A nanobody against NATD1 from Ornithodoros

A protein surface that mixes long, charged side chains with small nonpolar ones and exposed peptide backbone poses a problem of matching. A binder has to cover the nonpolar parts while repaying each polar group for the water it displaces. The site studied here, a patch of helix, loop and strand on protein NATD1 from Ornithodoros, was of this kind, and the binder was a nanobody of 119 residues.

Target sequence: MSAASRYSSQPFHVEHDEKNKEFFIRLGKDKAVLQYEVVNATTLDLVHTEVPESMRGQGIAKHLAKAAFDHLVERHLKGKLTCTYLAKYARESTNPEYAKHTFL

Starting nanobody: EVQLVESGGGVVQPGGSLRLSCAASGSTVSDALLAWYRQAPGKQRELVALISSGGNIDSADSVKGRFTISRVNAKDTVYLQMNSLRPEDTALYYCYMIVLRGGDYTEYWGQGTLVTVSS

Folding the sequences together gives this model.
Amino acid sequence: MSAASRYSSQPFHVEHDEKNKEFFIRLGKDKAVLQYEVVNATTLDLVHTEVPESMRGQGIAKHLAKAAFDHLVERHLKGKLTCTYLAKYARESTNPEYAKHTFL
Amino acid sequence: EVQLVESGGGVVQPGGSLRLSCAASGSTVSDALLAWYRQAPGKQRELVALISSGGNIDSADSVKGRFTISRVNAKDTVYLQMNSLRPEDTALYYCYMIVLRGGDYTEYWGQGTLVTVSS
Repeated sequence: MSAASRYSSQPFHVEHDEKNKEFFIRLGKDKAVLQYEVVNATTLDLVHTEVPESMRGQGIAKHLAKAAFDHLVERHLKGKLTCTYLAKYARESTNPEYAKHTFL
Repeated sequence: EVQLVESGGGVVQPGGSLRLSCAASGSTVSDALLAWYRQAPGKQRELVALISSGGNIDSADSVKGRFTISRVNAKDTVYLQMNSLRPEDTALYYCYMIVLRGGDYTEYWGQGTLVTVSS
């Protein structure tokens, strides 16, 4: 195998661990996470996004953000954007449904 | 009260150009997602173009390469530059704003400005 084949081009699979209140992507021993808190029955606080240095440069934070925001839309929830990366993601998004389901 | 006021509509020949403006009063636009929609007689309202608060643009396939949305936050204004106009672009054009702030979102619509493309 060439060195290039070790850099996956396949879609990242984002998993949602509702018990631990996080979205994550695992690649081998490495794990990128988006963590949230439950504010009430209709509102989450999206508090932290972390991508290990070994996983950076592959758009992993964007995949986590998309999964979390899609979850808000699909479940009719609102998301407070305490995480500054996610606030930036929301400001850059052209999806009006995301604007309707997030706030600062 | 927040208001959106469109201007710049009119009658133009096919191939011509128009620039629509939408001024927001009672609020700044810097944190808003801004868009233009249009509705032709007898048809559903459709998205024409939008611009995120961060400046990213998405446009309908039917207008790509011909229409350009832009914003000047200092003037609380969004624009639609319409080039190479076609008869099928004839519609009432609406300014649209969603404010992305604390609490909840608020949607605002303008009254519309008429664009007629005819020979």

Residues are numbered sequentially along each chain, not by an antibody scheme. Structures and outcomes alike were computed, not measured, with each effect judged by comparing predicted interfaces.

At the start, the nanobody's CDR2 lay along target R91, E92 and T94, its CDR3 reached target K78, A99, K100 and T102, and all three CDRs met at target P96. Each variant was made from, and compared with, the best design so far, called the incumbent.

1. D104L replaced a CDR3 aspartate that formed a salt bridge with K78, on a target strand. The variant ranked worse and was dropped. The leucine could not be placed with confidence. Since a hydrocarbon side chain cannot pair with a lysine's charge, loss of the salt bridge was the likely cost.

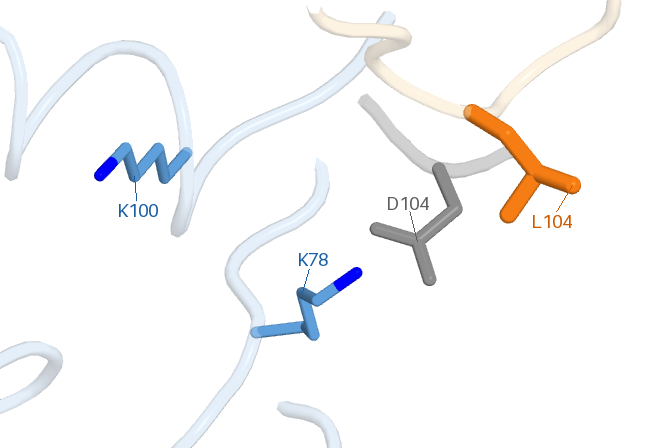
D104L near target K78 and K100, with the old side chain in gray, the new one in orange and target residues in blue. Only one of the repeated predictions is pictured each time, with dashes for its possible hydrogen bonds; the text goes by what most predictions agree on, which may be fewer bonds.

2. S53A removed the hydroxyl from a CDR2 serine that only grazed target R91. The modelled interface improved, and the variant became the incumbent. The alanine packed against R91 and made a backbone-to-backbone hydrogen bond with it, while binder D31 gained a salt bridge to the same arginine. A methyl group probably suited the arginine's aliphatic stem and let its charged tip settle toward the aspartate.

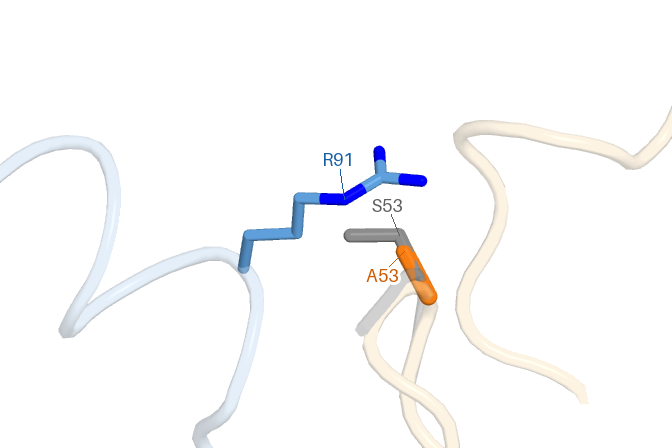
S53A beside target R91.

3. Y96W enlarged a tyrosine at the base of CDR3 that made only marginal contact with target K100. The ranking hardly moved, so the tyrosine stayed. The tryptophan rested on target P96. Aromatic rings often pack well against proline, but this contact apparently added little where other binder residues already covered the ring.

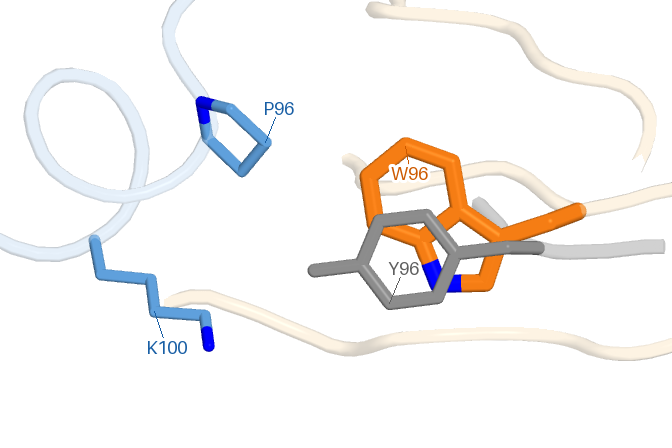
Y96W with target P96 and K100.

4. G103T added a side chain to a CDR3 glycine that just brushed the target's F103. This variant ranked better and was carried forward. The threonine packed on that phenylalanine, and its backbone hydrogen-bonded to target K78. Binder L100 also reached the phenylalanine, and binder S52 packed on target T94. The branched side chain may have both supplied a surface for the ring and steadied a flexible loop.

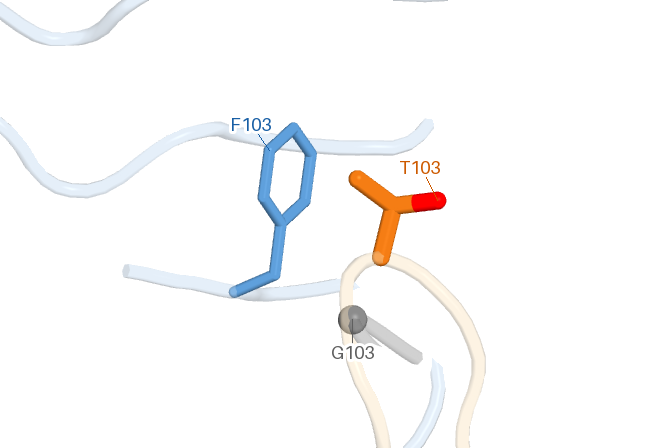
G103T beside the target's F103.

5. D58K reversed the charge of a CDR2 residue that lay against target T94. The modelled interface was essentially unchanged, and the incumbent stood. The lysine lay against T94 too, although binder S52 lost its packing there. With a neutral threonine as partner, the sign of the charge seemed to matter little.

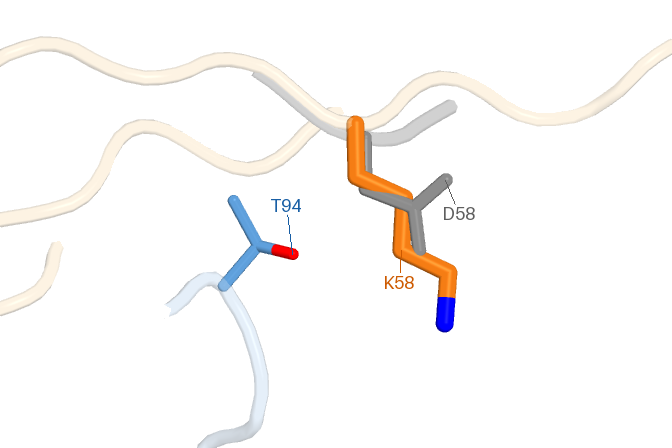
D58K beside target T94.

6. S52E put a longer, charged side chain in place of a CDR2 serine that hydrogen-bonded to the backbone of target R91 and E92 and packed on E92 and T94. The modelled interface deteriorated sharply, and the substitution was discarded. No reliable pose emerged. Glutamate was probably too large for a position so close to the target's main chain, and it could not donate a hydrogen bond to a carbonyl as the hydroxyl could.

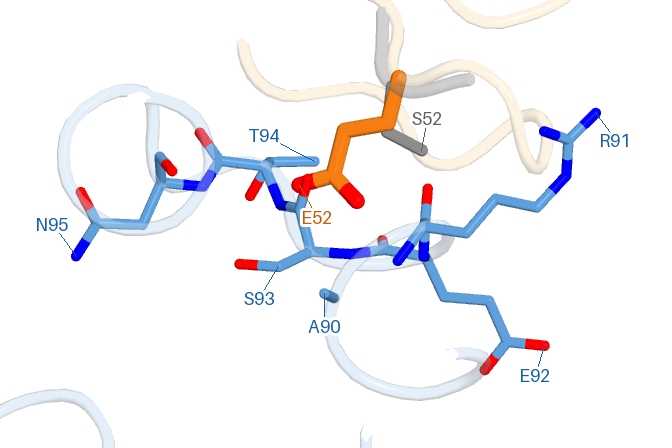
S52E laid onto the earlier design's pose, with target residues A90 through N95.

7. Y105W exchanged a CDR3 tyrosine that packed on target K100 for a larger aromatic residue. It ranked worse, and the tyrosine was kept. The tryptophan packed on target A99 and K100 and hydrogen-bonded to the backbone of target A99 and T102, but binder T103 lost its contact with the target's F103. The indole may have won its contacts by displacing the neighbouring part of the loop, so a fuller set of interactions at one residue did not make a better whole.

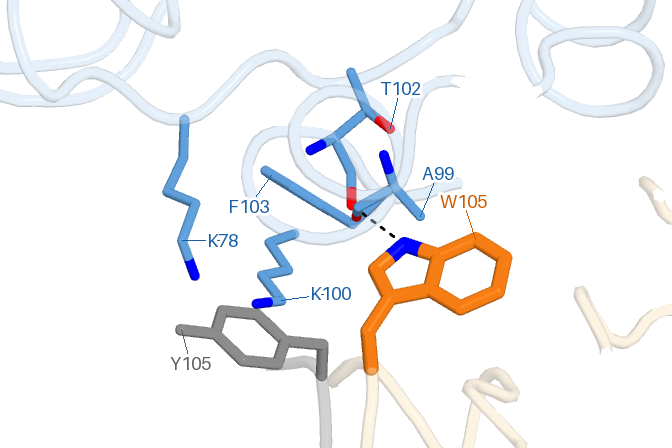
Y105W among the target's K78, A99, K100, T102 and F103.

8. L50Y introduced an aromatic ring at a CDR2 leucine that covered target T94 and P96. The modelled interface deteriorated, leaving the incumbent in place. The tyrosine touched the same residues and binder L33 gained contact with T94, while binder L100 came away from the target's F103. The contacts did not clearly explain the result, though a rigid ring may have fitted this spot less well than leucine.

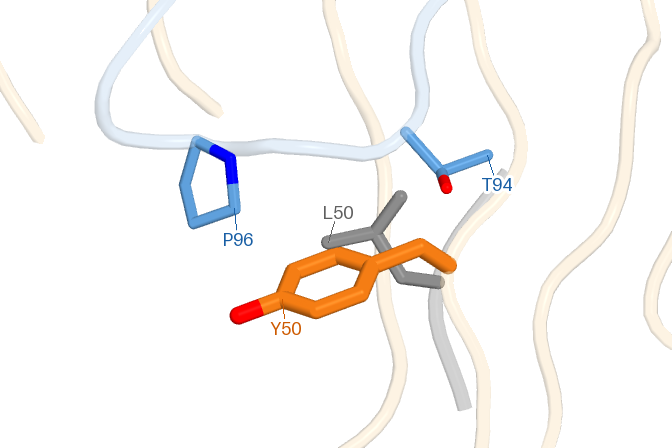
L50Y against target T94 and P96.

9. S52W placed an indole at the CDR2 serine that bonded to the backbone of target R91 and E92. The variant ranked far worse and was set aside. As with glutamate, the prediction gave no dependable arrangement. That a charged and an aromatic replacement fared alike suggested a shared cause: too much bulk, loss of the closely placed hydroxyl, or both.

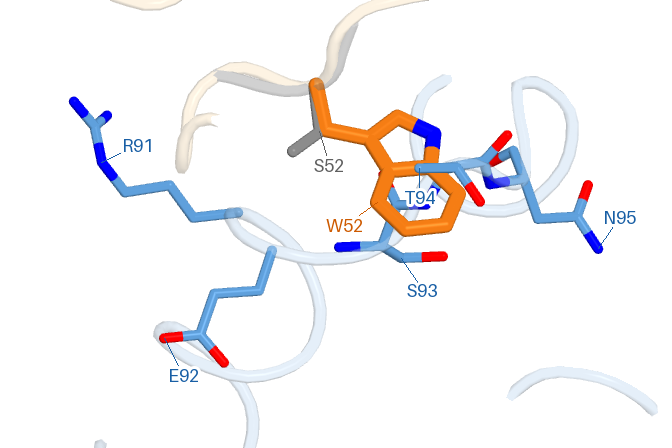
S52W laid onto the earlier design's pose, with target residues R91 through N95.

10. I98L moved the branch point of a CDR3 side chain that packed on target P96, A99 and K100. The result was a better ranking and a new incumbent. The leucine retained P96 and K100, while binder L100 shifted from the target's F103 to A99. Because the two isomers have the same size and similar hydrophobicity, the gain most likely came from shape.

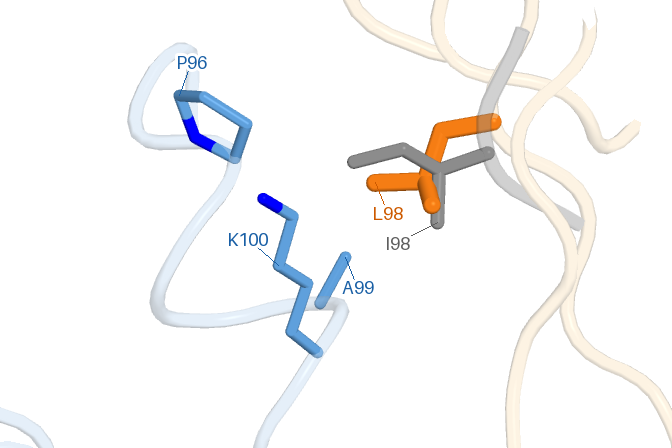
I98L with target P96, A99 and K100.

11. D58K was applied to the new incumbent, in which the CDR2 aspartate still lay on target T94. The variant ranked about level with it and was not adopted. Once more the lysine kept the T94 contact and binder S52 lost its own. The repeat supported the view that this position was indifferent to the sign of its charge.

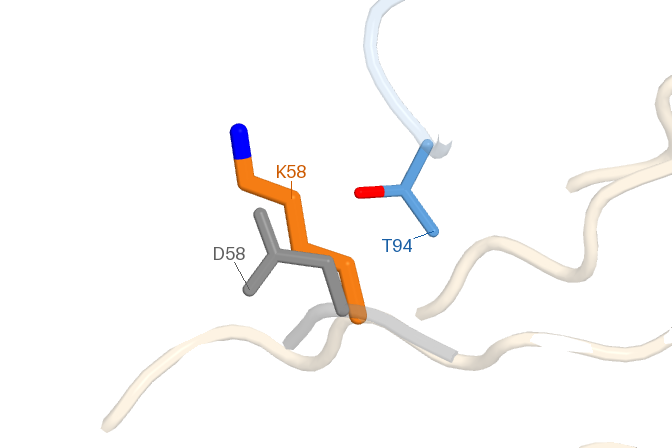
D58K next to target T94.

12. L98F set a phenyl ring in place of the CDR3 leucine that packed on target P96 and K100. A large deterioration of the modelled interface followed, and the leucine was retained. The complex could not be modelled with confidence. Taken with the isoleucine result, this suggested a snug space that was sensitive to shape and had no room for an aromatic ring.

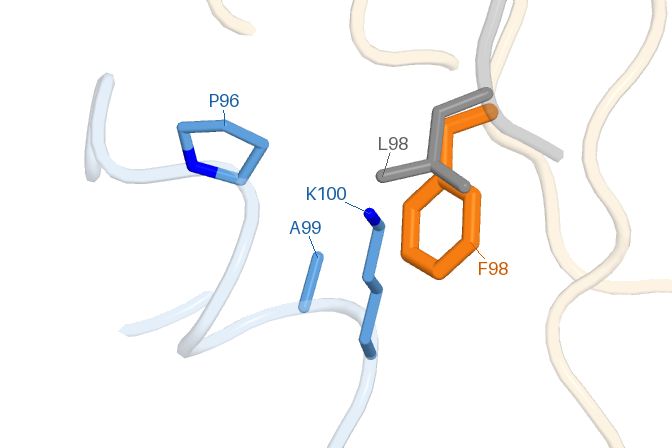
L98F with target P96, A99 and K100.

13. L100Q made a polar residue of the CDR3 leucine that rested on target A99. The modelled interface improved, and the glutamine was carried forward. Its side chain hydrogen-bonded to the backbone of target A99 and T102. Where a helix gives way to a loop, backbone groups often lack partners, and an amide could probably satisfy groups that leucine had merely covered.

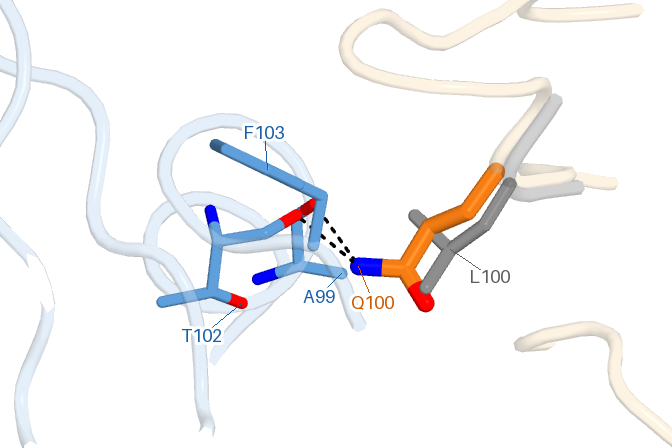
L100Q with the target's A99, T102 and F103.

14. S30Y enlarged a CDR1 serine whose backbone hydrogen-bonded to target R91. No appreciable change in rank resulted, so the serine remained. The tyrosine preserved the bond and packed on the arginine, and binder L98 gained contacts with target P96 and A99. The added packing brought no evident benefit, perhaps because the useful interaction here belonged to the main chain, which both residues shared.

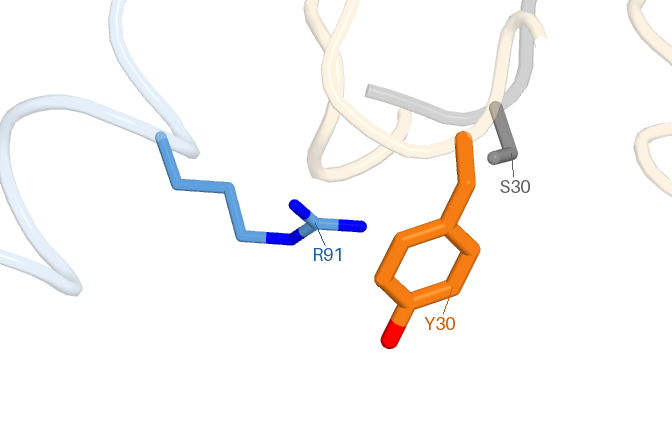
S30Y beside target R91.

15. L50D put a carboxylate at the CDR2 leucine that covered target T94 and P96. This variant ranked far worse and was rejected. The nanobody adopted a different pose, in which the aspartate packed on and hydrogen-bonded to target T84. Burying a charge against a largely nonpolar patch probably made the original arrangement too costly. With the tyrosine result, this pointed to a preference for a medium-sized aliphatic side chain.

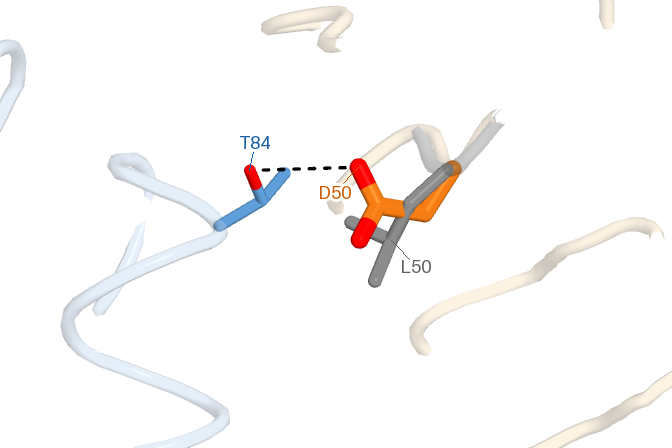
L50D with target T84, the old binder laid onto the new pose.

16. G102A added a methyl group to a CDR3 glycine that lay at the edge of contact with the target's F103. The modelled interface deteriorated, and the glycine was kept. The alanine only skimmed the target's F103 and L104, and binder Q100 gained packing on target A99. These contacts did not account for the loss. The loop may have needed a backbone conformation that glycine adopts more easily.

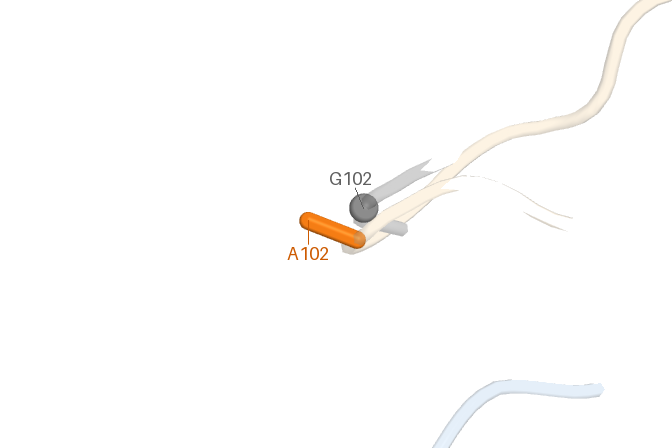
Close-up of G102A, with no target residue near enough to be drawn.

The best design overall carried S53A/I98L/L100Q/G103T. It ranked far better than the starting nanobody, and its interface was predicted with confidence.

Final nanobody: EVQLVESGGGVVQPGGSLRLSCAASGSTVSDALLAWYRQAPGKQRELVALISAGGNIDSADSVKGRFTISRVNAKDTVYLQMNSLRPEDTALYYCYMLVQRGTDYTEYWGQGTLVTVSS

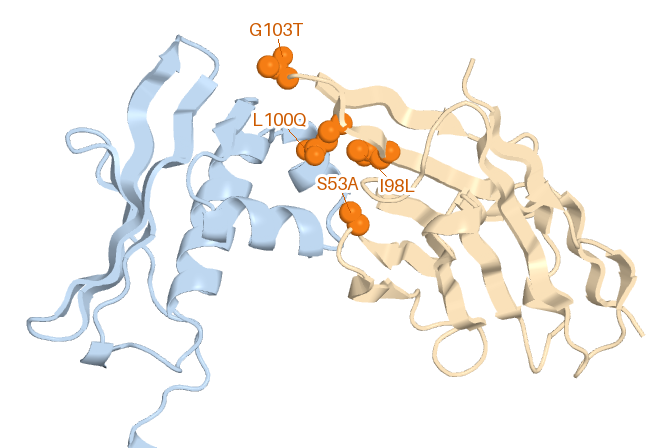
The whole final complex, with the target in pale blue, the binder in pale orange and the side chains that differ from the start as orange spheres.

Around target R91 and E92, the predictions favored small CDR2 side chains close to the backbone: serine at binder position 52 and alanine at 53, supported by hydrogen bonds from binder S30, G54 and N56 and a salt bridge from binder D31. Across target T94, P96 and the stem of K100, they favored aliphatic packing, with leucine at binder positions 50 and 98. In CDR3 they favored glutamine at 100 for the backbone of target A99 and T102, threonine at 103 for the target's F103, glycine at 102 and tyrosine at 105. Binder D104 and E107 paired with target K78 and K100, although only the aspartate was tested. Binder positions 30, 58 and 96 tolerated the replacements tried without gaining from them.

The predictions disfavored long or bulky side chains at binder position 52, aromatic rings at 50 and 98, a carboxylate at 50, tryptophan at 105, alanine at 102 and a hydrophobic residue in place of D104. In these models, the target rewarded modestly sized side chains matched in shape and polarity, and none of the larger aromatic replacements improved the interface.